# Residue replacements in a minibinder for a PepSY domain-containing protein

Target, from a Chromatiaceae PepSY domain-containing protein: MADINAPTEVLSIKAPMGEVLEVANAHFKLQGFEVTGYDIILMTSEDTWIVYYQPFDHPRGQRGSADKKSYTVEVDKITNKVISAYYAR

Starting design, a 64-residue minibinder: SLRRLLREARAILEEIVRKMRKDLGPIDGYRITIIPLSENMAFGEVRFPKGSKEVRVKLVHRLQ

Predicted starting complex, target first:
């Protein structure tokens, strides 16, 4: 007697990397950053998609942003919303 | 399979190209690189030239 409530299945959902990137980029730009000059590295964890923004950075940092830091945005795999964002130490 | 792995990786990177237009404006050219790492994992990169700087989007795609 266990098939009465068939939940919505997500077993066949492929990673929607385009949508993940779009959501993360929107957040990144809201923080005042521009995507140019960054490596954008898309990764996965158990519960989140991870979008890692690493400055295209050269140790010379000579155009005034000598201390630019990498930034991480985590997007929830279920809701597709940003649930965490933080700088690398 | 390797064929499915590469096909899926490329499809993801092409979708990324489409989405990045929103942030970069018109894209005149881009380069996709896919390197299989194993039977079920591939490194993917797309590079967008934009003035004096690039934007590069990188991922590792794993078959489910």
């Amino acid at each position: 007697m266990a098939d009465i409530n068939a939940p919505t299945e997500v077993l066949s959902i492929k990673a929607p990397m385009g949508e993940v990137l779009e959501v993360a980029n929107a957040h990144f730009k809201l923080q005042g950053f521009e995507v140019t000059g960054y490596d954008i590295i898309l990764m996965t964890s158990e519960d989140t998609w991870i979008v890692y923004y690493q400055p295209f950075d050269h140790p010379r940092g000579q155009r005034g942003s000598a201390d630019k830091k990498s930034y991480t945005v985590e997007v929830d795999k279920i809701t597709n919303k940003v649930i965490s964002a933080y700088y690398a130490r | 399979s390797l064929r499915r792995l590469l096909r899926e990786a490329r499809a993801i990177l092409e979708e990324i190209v489409r989405k990045m237009r929103k942030d970069l404006g018109p894209i005149d050219g881009y380069r996709i690189t896919i390197i299989p790492l194993s039977e079920n994992m591939a490194f993917g990169e797309v590079r967008f030239p934009k003035g004096s700087k690039e934007v590069r989007v990188k991922l590792v795609h794993r078959l489910q």

The site spans a target helix, including Met17, Leu21, Glu22, Asn25 and Lys29, and a loop and strand running from Val35 to Leu42. The binder lays its first helix against the target helix and pairs its third strand with the target strand through backbone hydrogen bonds. All structures here are computational predictions, and all outcomes are calculated from their interfaces, not measured.

## 1. Asp23Thr

Asp23, on the binder's helix, hydrogen-bonds to target Asn25 and forms a salt bridge with target Lys29. What does threonine do here?

Prediction: Computed affinity is about the same, so the starting design stays. Thr23 keeps the Asn25 bond, touches target Val35 and forms a backbone hydrogen bond with Lys29, perhaps offsetting the lost salt bridge.

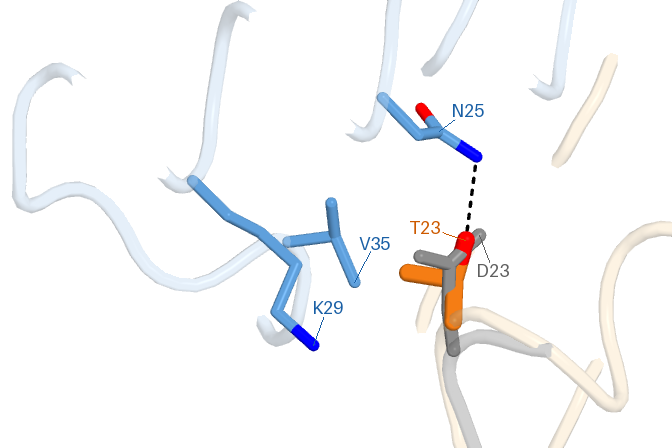
Asp23Thr, with the old side chain gray, the new one orange, and target Asn25, Lys29 and Val35 blue. Throughout, dashed lines are the polar contacts of just the one model drawn; the description keeps to bonds found in a majority of the models.

## 2. Lys58Trp

Lys58, on the binder's pairing strand, forms a salt bridge with target Asp39 and rests against target Ile41. How does tryptophan compare?

Prediction: Modelled affinity falls sharply. Trp58 retains the Ile41 contact and the backbone bonds to target Ile40 and Leu42, which suggests that losing the charge pair with Asp39 is the main cost.

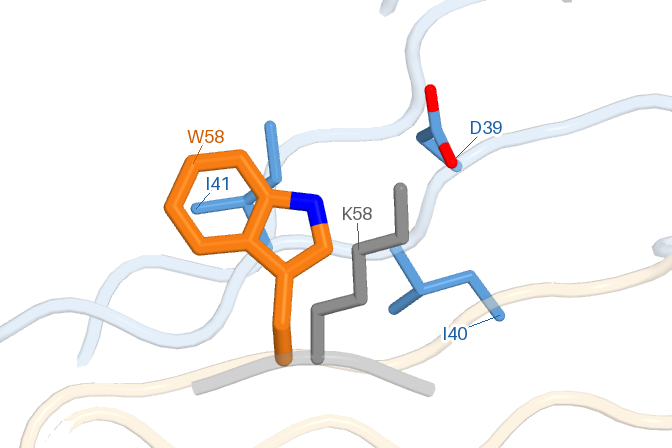
Lys58Trp beside target Asp39, Ile40 and Ile41.

## 3. Lys19Asn

The binder's helical Lys19 touches target Gly18 and pairs with the charge of target Glu22. What if it becomes asparagine?

Prediction: The design scores level with the start and is not kept. Asn19 still touches Gly18 but has no salt bridge, so that charge pair may contribute little.

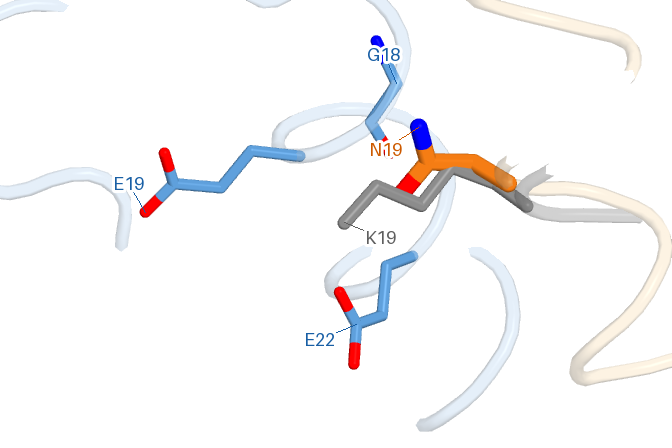
Lys19Asn near target Gly18, Glu19 and Glu22.

## 4. Val57His

Val57, in the binder's third strand, sits against target Ile40 and Leu42. How does histidine fare?

Prediction: This design is predicted to bind far more weakly than the start, and no reliable binding arrangement emerges. A larger, polar ring probably suits these hydrocarbon neighbors poorly.

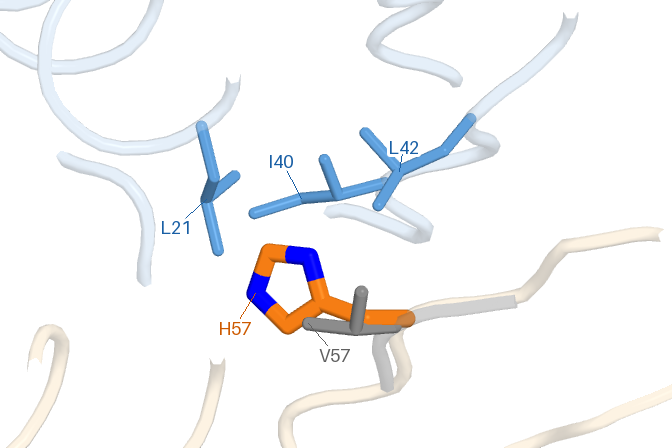
Val57His laid onto the earlier design's pose, with target Leu21, Ile40 and Leu42.

## 5. Val55Ile

On the same strand, binder Val55 contacts target Val35, Thr36 and Ile40. What is the effect of isoleucine, one carbon larger?

Prediction: Expected affinity is much lower, and the binder cannot be placed with confidence. There may be too little room for the extra carbon.

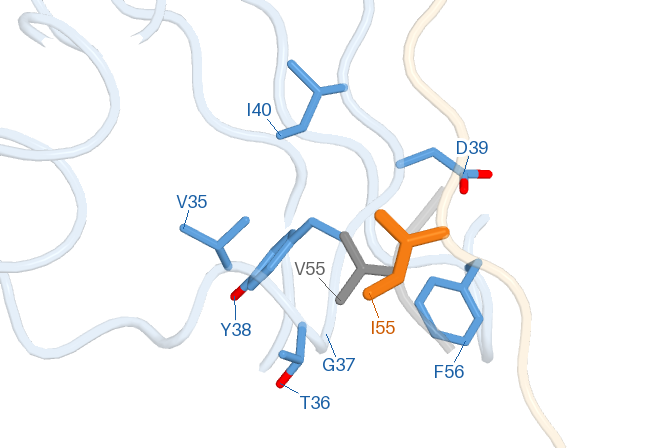
Val55Ile with target Val35 through Ile40 and Phe56.

## 6. Asp23Arg

Binder Asp23 meets Asn25 and Lys29 on the target helix. What happens with arginine in its place?

Prediction: The replacement is computed to be strongly unfavorable. The complex is too uncertain to show contacts, but a long, positive side chain could crowd this spot and repel Lys29.

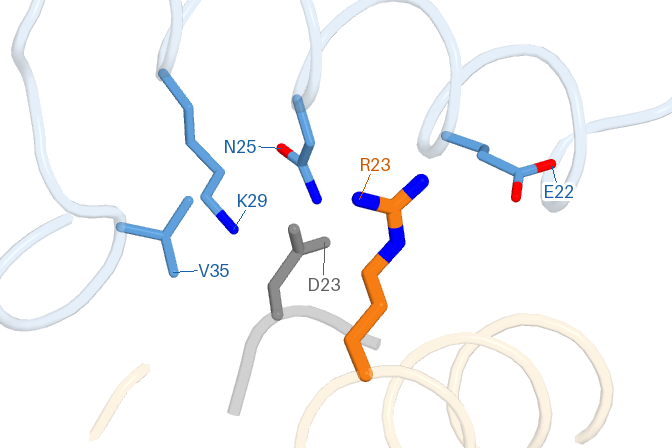
Asp23Arg laid onto the earlier design's pose, with target Glu22, Asn25, Lys29 and Val35.

## 7. Val55Ala

Binder Val55 lies against target Val35, Thr36 and Ile40. What follows when it shrinks to alanine?

Prediction: Computed affinity rises, making this the best design so far. Ala55 only grazes target Val35, Thr36 and Tyr38, while binder Leu24 now reaches Val35. The smaller side chain may let the surrounding surfaces settle together.

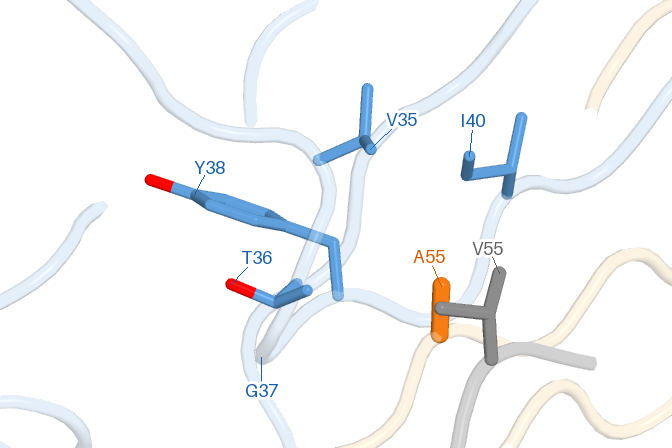
Val55Ala among target Val35, Thr36, Tyr38 and Ile40.

## 8. Gln64Asp

Ala55 is carried forward. Gln64, in the binder's terminal loop, has no consistent target contact. Does aspartate make a difference?

Prediction: Modelled affinity is essentially unchanged, and glutamine stays. Asp64 also finds no lasting partner, probably leaving its charge to the solvent.

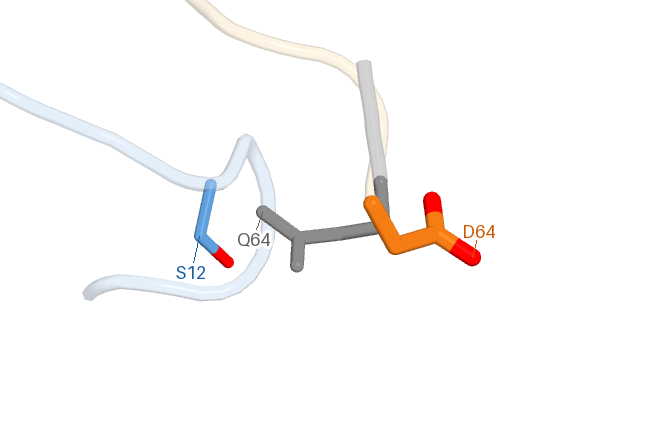
Gln64Asp near target Ser12.

## 9. Arg56Lys

Arg56, on the binder's pairing strand, forms a salt bridge with target Asp39 and leans on target Phe56. How does lysine, also positive, compare?

Prediction: It scores below the best design so far. Lys56 still touches both residues and keeps the backbone bonds to target Tyr38 and Ile40, but the salt bridge disappears. Arginine's longer reach and broad charged group likely fit Asp39 better.

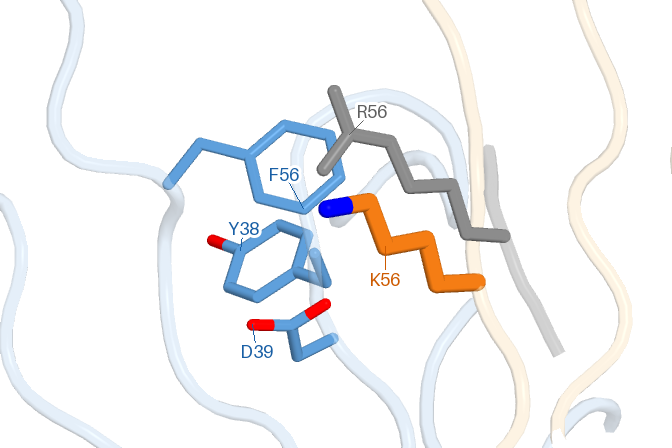
Arg56Lys beside target Tyr38, Asp39 and Phe56.

## 10. Glu54Phe

Earlier in that strand, binder Glu54 bonds backbone to backbone with target Gly37 and contacts target Phe56. What does phenylalanine do?

Prediction: Expected affinity falls. Phe54 makes only glancing contact with target Thr36, Gly37 and Phe56, and the backbone bond is gone. The ring may loosen this end of the strand pairing.

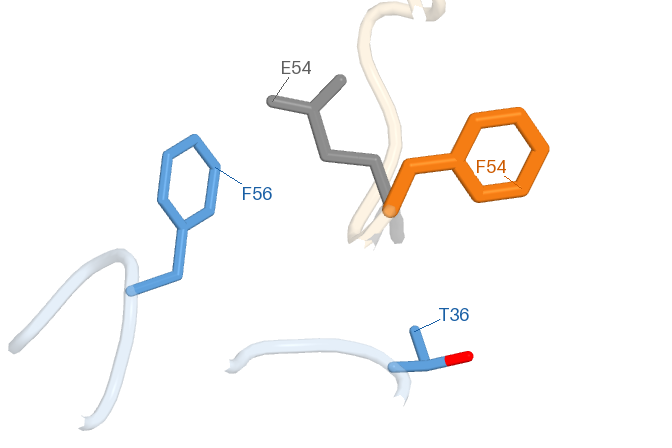
Glu54Phe with target Thr36 and Phe56.

## 11. Arg62His

Arg62, late in the binder's third strand, has no persistent target partner in the best design so far. What if it becomes histidine?

Prediction: The replacement is computed to be roughly neutral and is not kept. His62 makes no stable contact either, which probably explains the indifference.

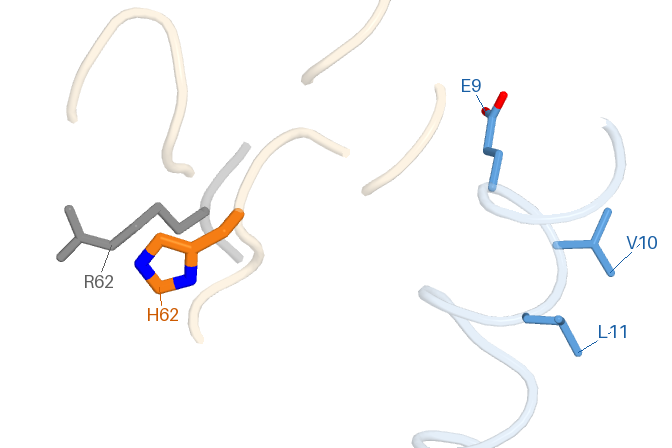
Arg62His near target Glu9, Val10 and Leu11.

## 12. Arg56Glu

Binder Arg56 pairs with the negative target Asp39 and touches target Phe56. What comes of reversing its charge with glutamate?

Prediction: Binding is predicted to be much weaker, with no dependable model of the complex. Glutamate, like lysine, presumably forfeits the salt bridge, and it may also repel Asp39.

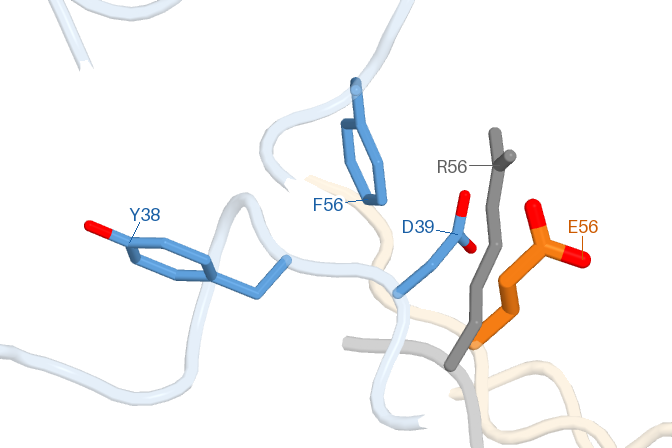
Arg56Glu laid onto the earlier design's pose, with target Tyr38, Asp39 and Phe56.

## 13. Asp23Thr

In the binder carrying Ala55, Asp23 still hydrogen-bonds to target Asn25 and pairs with target Lys29. How does threonine fare?

Prediction: Modelled affinity is higher, and Thr23 joins the best design so far. It makes the same contacts as in design 1, trading the salt bridge for a backbone bond and contact with target Val35. Binder Ala55 now rests more fully on Val35 too. Since this replacement is neutral alongside Val55, its benefit seems to depend on how its neighbors fit around Val35.

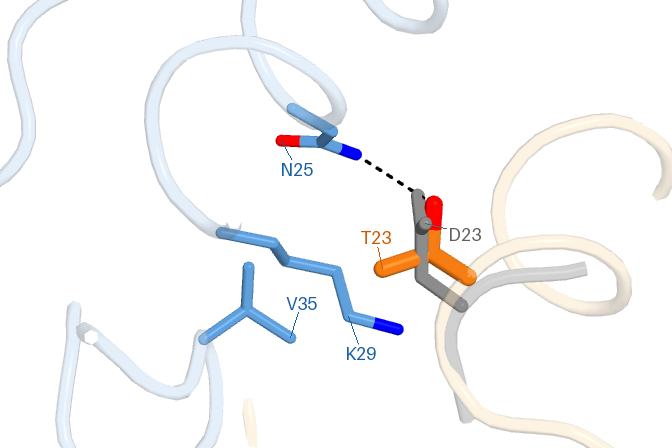
Asp23Thr beside target Asn25, Lys29 and Val35.

## 14. Lys19Ala

Binder Lys19 lies over target Gly18 and forms a salt bridge with target Glu22. What does alanine do here?

Prediction: The design is predicted to bind more tightly, and Ala19 is carried forward. It loses the salt bridge but touches target Gly18 and Leu21. Binder Ile16 gains contact with target Leu42, and binder Val57 with Leu21, while binder Glu15 no longer rests on Gly18. A small, nonpolar, helix-favoring residue may suit this close approach of helices better than lysine or asparagine.

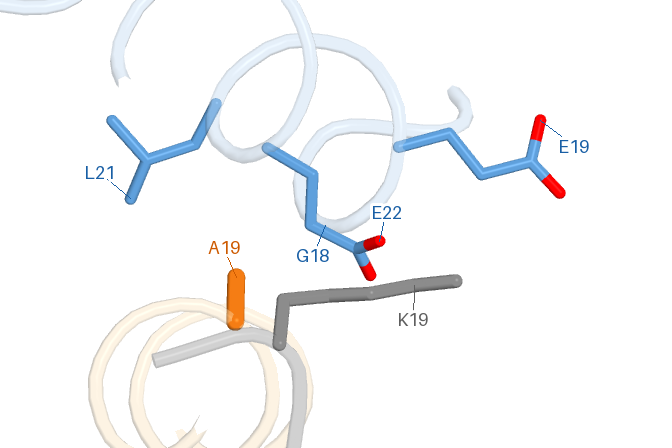
Lys19Ala facing target Gly18, Glu19, Leu21 and Glu22.

## 15. Lys50Gln

Lys50, on the binder's second strand, touches target Thr36. How does uncharged glutamine compare?

Prediction: Computed affinity holds about steady, so lysine remains. Gln50 touches Thr36 as well, suggesting that this contact needs no charge.

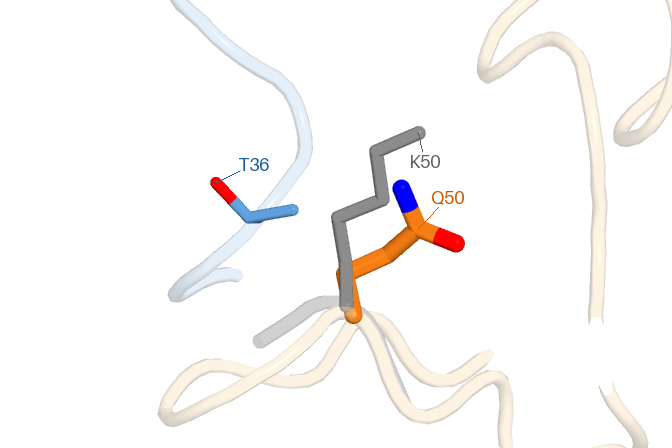
Lys50Gln next to target Thr36.

## 16. Val60Ala

Val60, in the binder's third strand, shares a backbone hydrogen bond with target Val10. What happens with alanine?

Prediction: It scores about even with the best design so far, and valine stays. Ala60 has no lasting target contact, so that peripheral bond may add little.

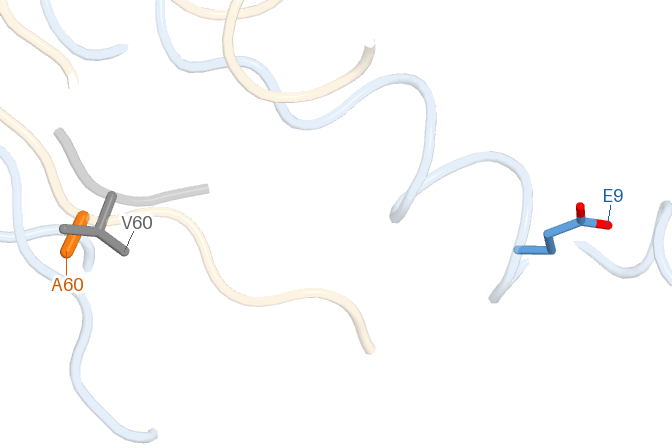
Val60Ala near target Glu9.

## 17. Ala55Met

Binder Ala55 rests on target Val35. What is the effect of a long, flexible methionine?

Prediction: Expected affinity falls steeply, and alanine stays. Met55 reaches target Val35, Thr36 and Ile40, but binder Leu24 loses Val35 and binder Val57 loses target Leu21. As with isoleucine, bulk here seems to hinder the fit of the wider interface.

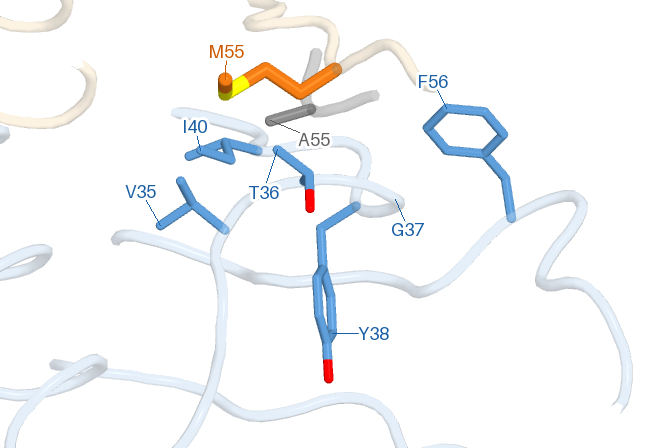
Ala55Met among target Val35, Thr36, Tyr38 and Ile40.

## The best design overall

Design 14 combines Lys19Ala, Asp23Thr and Val55Ala. Its predicted affinity is far higher than that of the start, and its interface is modelled with confidence.

Final sequence: SLRRLLREARAILEEIVRAMRKTLGPIDGYRITIIPLSENMAFGEVRFPKGSKEARVKLVHRLQ

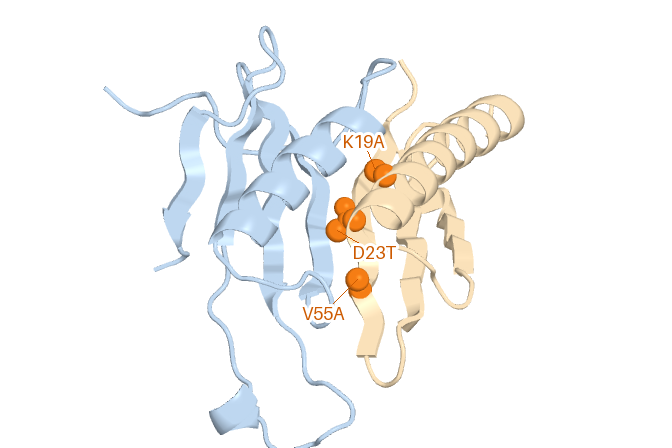
The final complex, with the target pale blue, the binder pale orange and side chains that differ from the start as orange spheres.

## What does this target want from a binder?

The predictions favor a strand whose backbone pairs with target Gly37, Tyr38, Ile40 and Leu42. On it, binder Arg56 and Lys58 supply positive charge to target Asp39, hydrophobic Val57 meets target Leu21, Ile40 and Leu42, and Glu54 is preferred over phenylalanine. Binder position 55 does best with alanine, the smallest residue tried.

On the binder's helix, Ile16 and Met20 cover target Leu21, though neither is varied. The predictions favor small Ala19 opposite target Gly18 and, with Ala55 present, compact Thr23, which can both bond to target Asn25 and touch target Val35. Binder positions 50, 60, 62 and 64 each tolerate the one replacement tried.

The changes to avoid in the binder, by these predictions, are bulk at 55, a polar ring at 57, arginine at 23, and replacements at 56 or 58 that give up a salt bridge to target Asp39.